Mutating a minibinder against a Rothia tetratricopeptide repeat protein

The target is a tetratricopeptide repeat protein from Rothia.

Target sequence: MAEPNKPLEQMSAQERYNLGMSYFEEDRFDKAIKTWSTIRREEVDSKTYAWAQYNLGLAYDESGEIEQAITAWSRVHHNDDPKAYAWAQLNIGAAYYAQEDWEQAIAAWSNITRDDDPEAYARAQYNLGNTYKDQGNPKQAIKTWSNITRDDDPEAYARAQ

Starting binder, the first template: MSRAEALRRVYRYFERLLWKAERRGDEEKARLYRLVIERIFEIGFEDDDDAVVAFLDAARDYL

In silico complex, binder last:
């Protein structure tokens, strides 16, 4: 629906970020990718860059380009925005897990701390525990699940018990 | 497609619906989609394969 009145190179980085959001909402993933890919780290504050890369990863994933999705999510650094970092790592872990790359899934989910985002942390710990259980290590699974508190995510806490 | 990839795609689909609902300020749909996402999360590590298969069958139209 939204077609820009001017070329991308004449738009501010914030305008390009917002245009990508509109394309993504319309399920126009190829245009969202093209638009968000133009945003450079130095053009925006670190939080905006982090969420632009996170959303770029989502658009790549929707397009079936999972390796490019992982690459985009990997550009999200903890210092940019801890919440965006946590959710990016959660998605990276899920992508590796679906590829049966247990080692890389565990590595990604292990990067997430409670201070980054309690909900993402709880999900990561639950996924880690289930992965340890599936690997035949139920003692490690129970230890991992015990890290989850009710305040982090009451539903994840209940499932871990 | 593997079971894990199928569940990931259903999860992604409802995350996108949640994203749209929040952007539009539709708090009732956002609440609903969060509940569905939490169920997908729970199902993804369920020991009962029949429950997982039943859930994926019900979600097939969204894949």

All structures and binding outcomes here are computed predictions, not measurements.

Step 1. Should the binder carry F41E, its predicted affinity falls sharply. Phe41, on the binder's second helix, rests against target Arg123, Tyr126 and Arg159. The variant has no reliable modelled pose, but the result suggests that a negative charge near the two arginines cannot, on its own, make up for the lost ring.

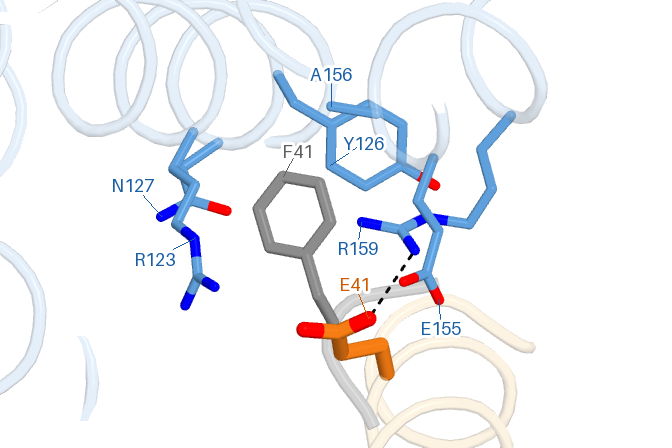
F41E near target Arg123, Tyr126 and Arg159, with the old side chain gray, the new one orange and target residues blue. The close-ups each come from a single predicted structure, whose polar contacts are dashed; only those that persist from model to model count as bonds in the text.

Step 2. R16E greatly weakens predicted binding. Arg16, on the binder's first helix, forms salt bridges with target Asp27 and Glu62 and lies against Phe24 and Phe29. The variant cannot be placed with confidence; a glutamate would presumably be repelled by both acids.

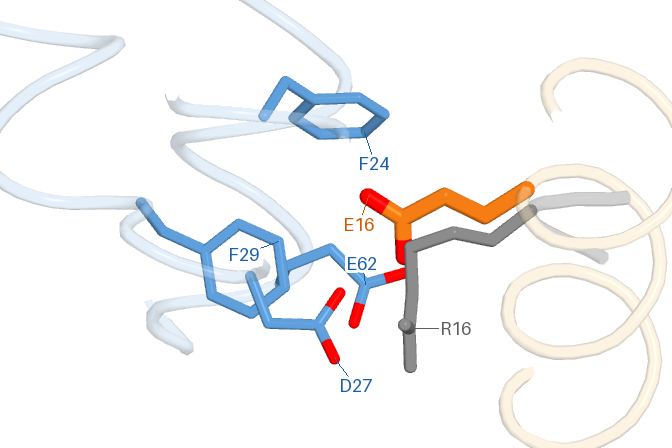
R16E laid onto the template's pose, with target Phe24, Asp27, Phe29 and Glu62.

Step 3. Adding W19Y is expected to make binding much weaker. The binder's Trp19, on the first helix, covers target Met21, Phe24 and Glu25. No dependable pose emerges with tyrosine, whose smaller ring probably cannot span the same surface.

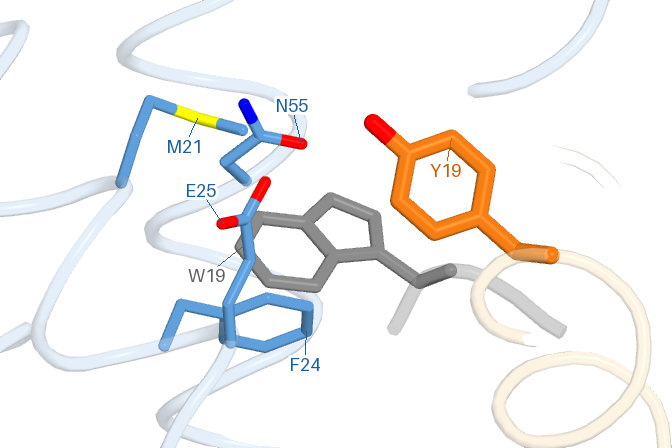
W19Y beside target Met21, Phe24, Glu25 and Asn55.

Step 4. Should the binder carry R12T+R16E+F41L, its computed affinity drops steeply. Arg12, on the binder's first helix, touches target Leu58, pairs with Asp61 and hydrogen-bonds to Asn91. Threonine lacks its reach and charge, and leucine offers less surface than Phe41. The pose is uncertain, and since R16E is very damaging alone, the cost of the other two is unknown.

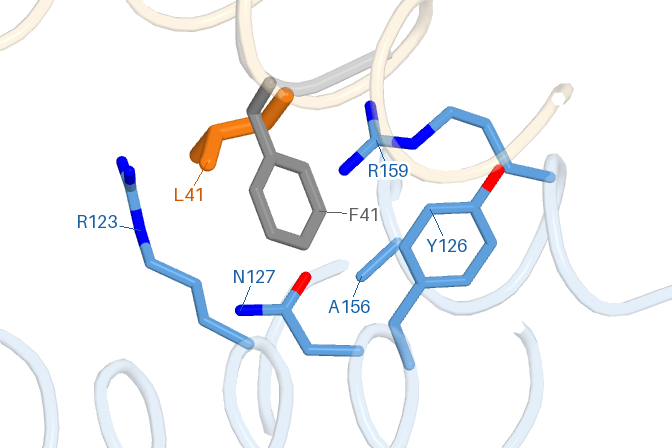
F41L laid onto the template's pose, with target Arg123, Tyr126 and Arg159.

Step 5. E38A+F41E+F45G leaves predicted binding about the same, and the template stays. On the second helix, Ala38 gives up a salt bridge to target Arg123 but removes a negative charge near target Glu119, Asp153 and Glu155. Binder Glu41 pairs with target Arg123 and Arg159, and binder Glu15 also reaches Arg123. Gly45 trades the ring's packing against target Tyr126, Asn127 and Asn130 for a backbone hydrogen bond to Lys133. The cost of F41E thus depends on its company, perhaps because removing a nearby acid makes a new one easier to accommodate.

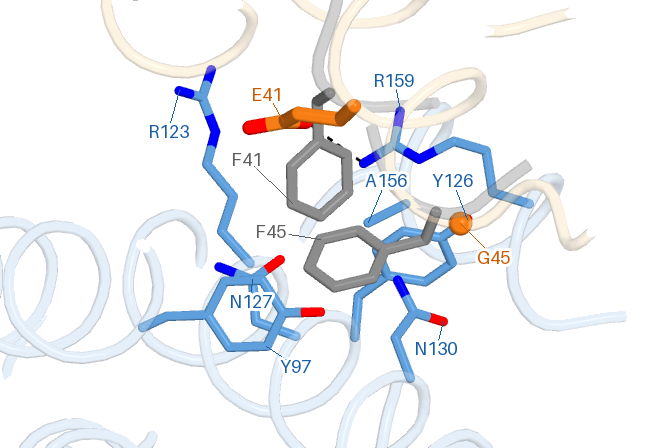
F41E and F45G with target Arg123, Tyr126, Asn127, Asn130 and Arg159.

Step 6. Adding K20D is predicted to make binding far weaker. The binder's Lys20, on the first helix, hydrogen-bonds to the backbone of target Glu25 and forms a salt bridge with Asp27. Aspartate can do neither and likely repels this acidic patch, though the variant has no trustworthy pose.

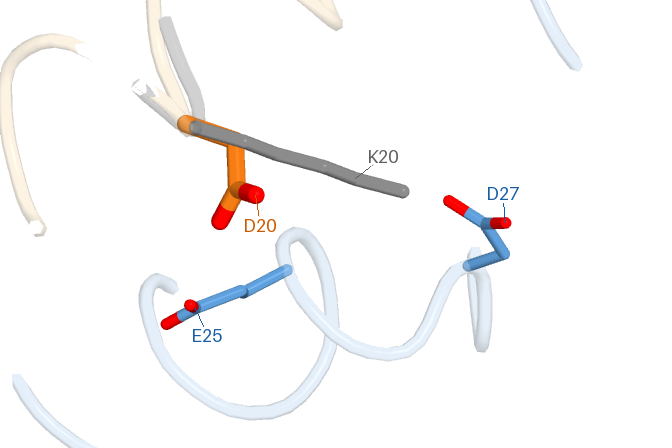
K20D laid onto the template's pose, with target Glu25 and Asp27.

Step 7. Should the binder carry A4R+L35E+F45E, its modelled affinity holds roughly steady, so the template is unchanged. Early in the first helix, Arg4 keeps alanine's contact with target Tyr97, loses Ala98, and adds Trp102 and a salt bridge to Glu100. Binder position 35 has no stable contact before or after. Glu45 retains only target Tyr126 among the ring's partners. Gains and losses may cancel, or each may be small.

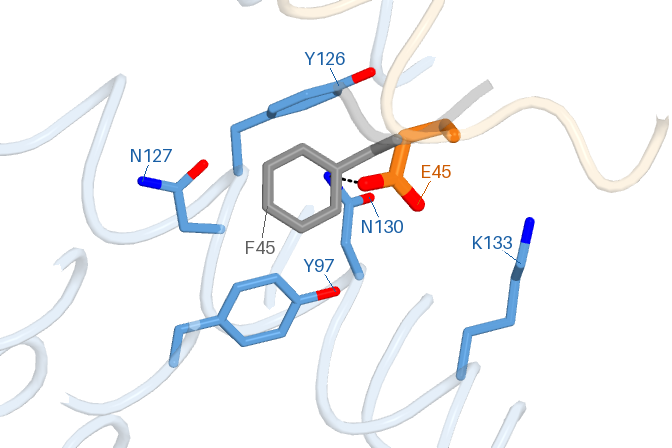
F45E among target Tyr97, Tyr126, Asn127, Asn130 and Lys133.

Step 8. R12Q weakens predicted binding. Glutamine can still form hydrogen bonds, but it cannot replace the salt bridge from binder Arg12 to target Asp61. That loss is a plausible cause, although the new pose is unresolved.

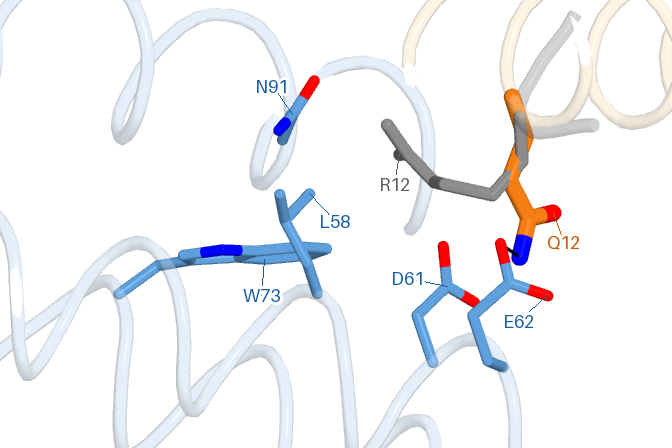
R12Q near target Leu58, Asp61, Glu62 and Asn91.

Step 9. Adding E15N is expected to make binding tighter, and the variant becomes the template. Glu15, on the binder's first helix, has no lasting contact in the old template, and Asn15 only grazes target Tyr54, Leu58 and Asn91. Its neighbours shift: binder Arg12 gains a salt bridge to target Glu62 while losing its hydrogen bond to Asn91, and binder Arg8 moves from target Ala94 to Ala95. Asparagine's own contacts explain little; shedding a negative charge opposite an acidic surface may be what helps.

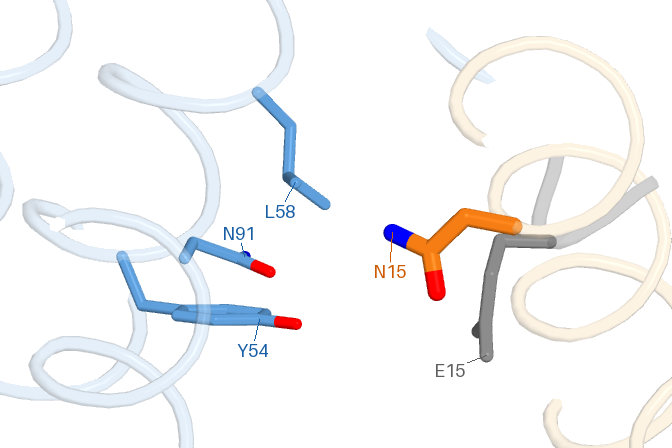
E15N with target Tyr54, Leu58 and Asn91.

Step 10. Should the binder carry R8Y, its predicted affinity rises, and the mutation joins E15N in the template. Arg8, on the first helix, pairs with target Asp61 and touches Ala95. Tyr8 holds Asp61 through a hydrogen bond instead, and settles against target Ile66, Ala94, Ala95 and Ala98. Binder Tyr11 also gains contact with target Ala94. Tyrosine seems to suit this site by offering a ring to the nonpolar patch and a hydroxyl to the acid at its edge.

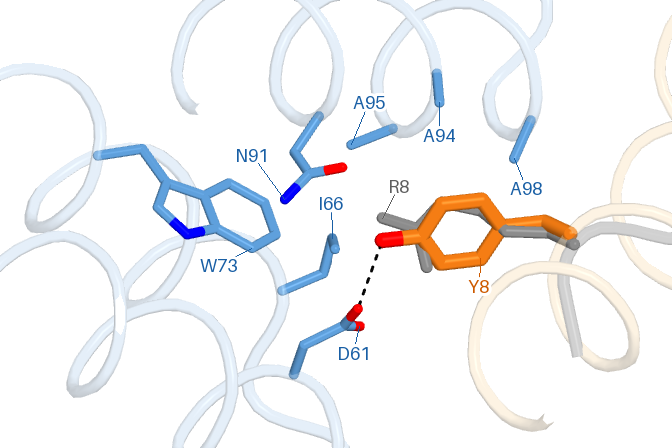
R8Y with target Asp61, Ile66, Ala94, Ala95 and Ala98.

Step 11. W19Y, now made on the updated template, greatly weakens computed binding. Here binder Trp19 contacts target Leu58 and hydrogen-bonds to Asn55, besides covering Met21, Phe24 and Glu25. Tyrosine again yields no reliable pose, suggesting that the indole's size and shape matter more than aromatic character alone.

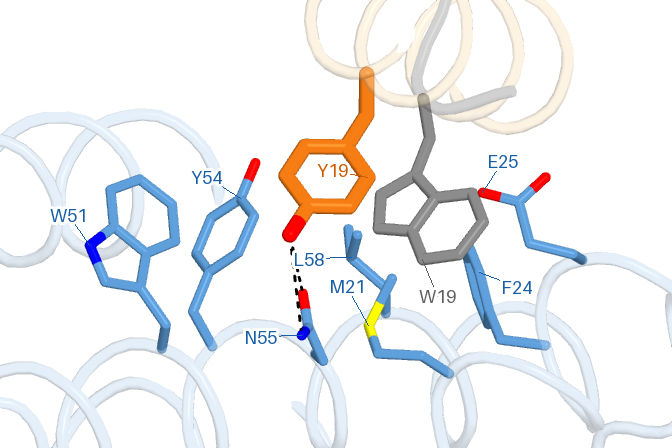
W19Y among target Met21, Phe24, Glu25, Asn55 and Leu58.

Step 12. Adding Y11M+R16F+F45Q is predicted to make binding much weaker. In the template, binder Tyr11 hydrogen-bonds to target Asn91, binder Arg16 bridges target Asp27 and Glu62, and binder Phe45 lies on target Tyr97, Asn127, Asn130 and Thr131. The mutations remove a hydroxyl, a charge and a ring, respectively. Losing the salt bridges is a reasonable suspect, but the pose is uncertain and the effects cannot be separated.

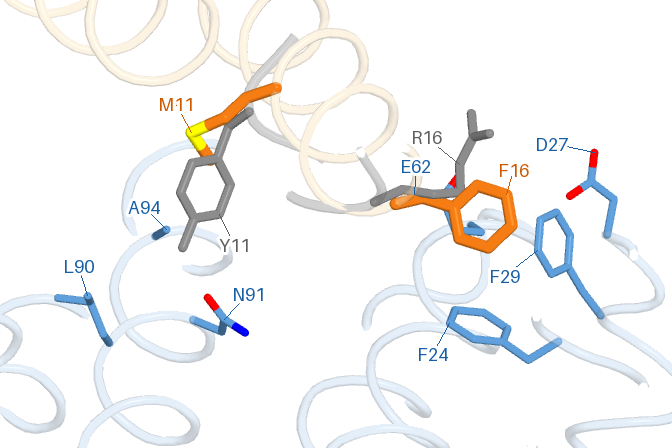
R16F and Y11M with target Asp27, Phe29, Glu62, Asn91 and Ala94.

Step 13. Should the binder carry L18F, its modelled affinity falls sharply. Leu18, on the first helix, makes no consistent contact with the target, and the variant cannot be placed reliably, so contacts do not explain this. The bulkier ring might disturb packing between the binder's own helices.

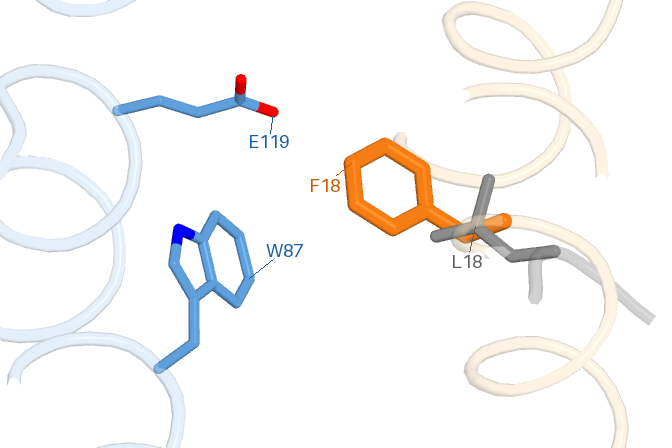
L18F with target Trp87 and Glu119.

Step 14. Y8M+W19F+E38W severely weakens predicted binding. Met8 lacks the hydroxyl that bonds to target Asp61, and Phe19 lacks the indole nitrogen available to target Asn55. Trp38 puts a bulky ring in place of a salt bridge to target Arg123. No clear pose results. Shrinking Trp19 fits the W19Y results, but any of the three could contribute.

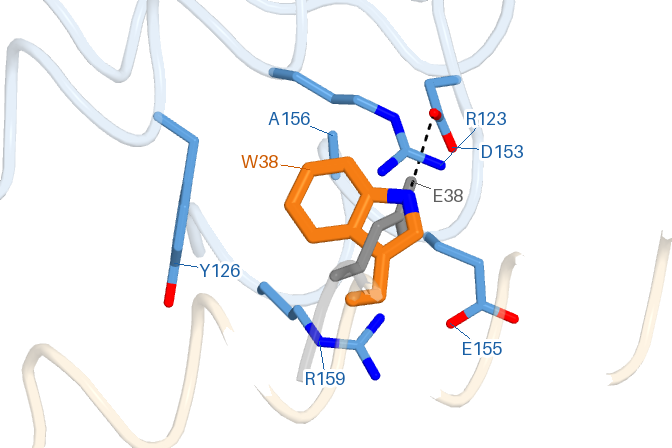
E38W near target Arg123, Asp153, Glu155 and Arg159.

Step 15. Adding R39E is expected to make little difference to binding, and it is not kept. Arg39, on the binder's second helix, sits near the similarly charged target Arg159, whereas Glu39 forms a salt bridge with it. The better pairing brings no evident gain, possibly because water screens charges at this spot.

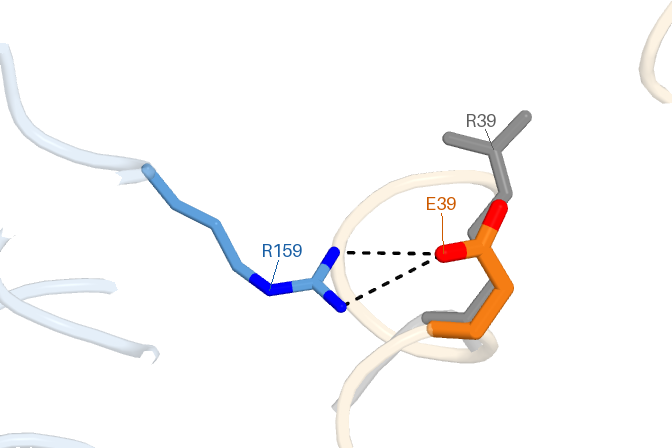
R39E beside target Arg159.

Step 16. Should the binder carry R23Y+F41E+G44A, its predicted affinity rises, and all three mutations are kept. Late in the first helix, Tyr23 exchanges a salt bridge with target Glu25 for packing against it, and still touches Met21. Binder Phe41, which in this template rests on target Ala94 and Asn127, gives way to a glutamate paired with target Arg123. Ala44 only brushes target Tyr97, where glycine makes a backbone hydrogen bond, but alanine may steady the second helix. Elsewhere, binder Arg12 regains its salt bridge to target Glu62, and binder Tyr11 loses its hydrogen bond to target Asn91. No single mutation can take the credit.

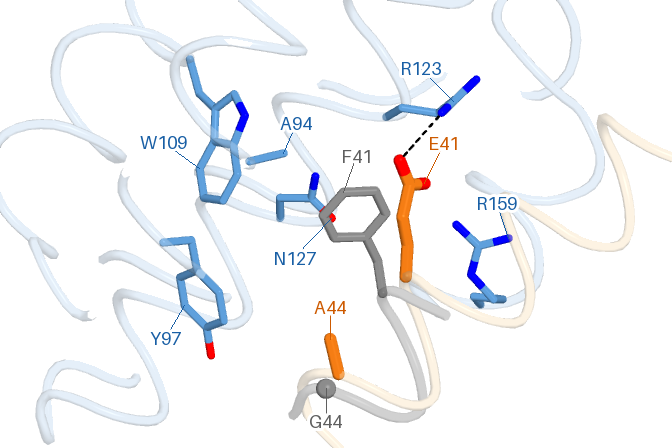
F41E and G44A with target Ala94, Tyr97, Arg123 and Asn127.

The best design overall carries R8Y+E15N+R23Y+F41E+G44A and is predicted to bind far better than the start.

Final sequence: MSRAEALYRVYRYFNRLLWKAEYRGDEEKARLYRLVIERIEEIAFEDDDDAVVAFLDAARDYL

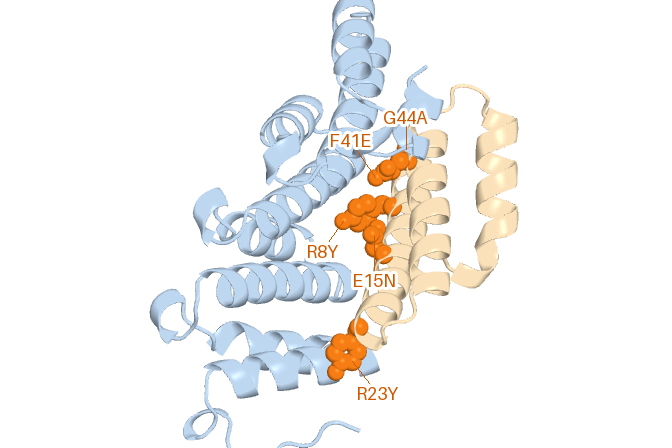
The final complex, with the target pale blue, the binder pale orange and side chains that differ from the start as orange spheres.

The predictions favor a first helix that presents positive charge to the target's acids: binder Arg12, Arg16 and Lys20 facing target Asp61, Glu62, Asp27 and Glu25. They also favor tryptophan at binder position 19 over target Met21 and Phe24, tyrosine at 8 on the patch around target Ile66 and Ala95, and neutral asparagine over glutamate at 15.

The second helix appears more adaptable. In the best design, binder Phe45 lies on target Tyr97, Asn127 and Asn130, though some combinations tolerate its replacement. Binder Glu41, facing target Arg123, is favored together with Tyr23 and Ala44 but costly alone in the starting design. The changes to avoid are acids at binder positions 16 and 20, loss of the charge at 12, a smaller ring at 19 and phenylalanine at 18.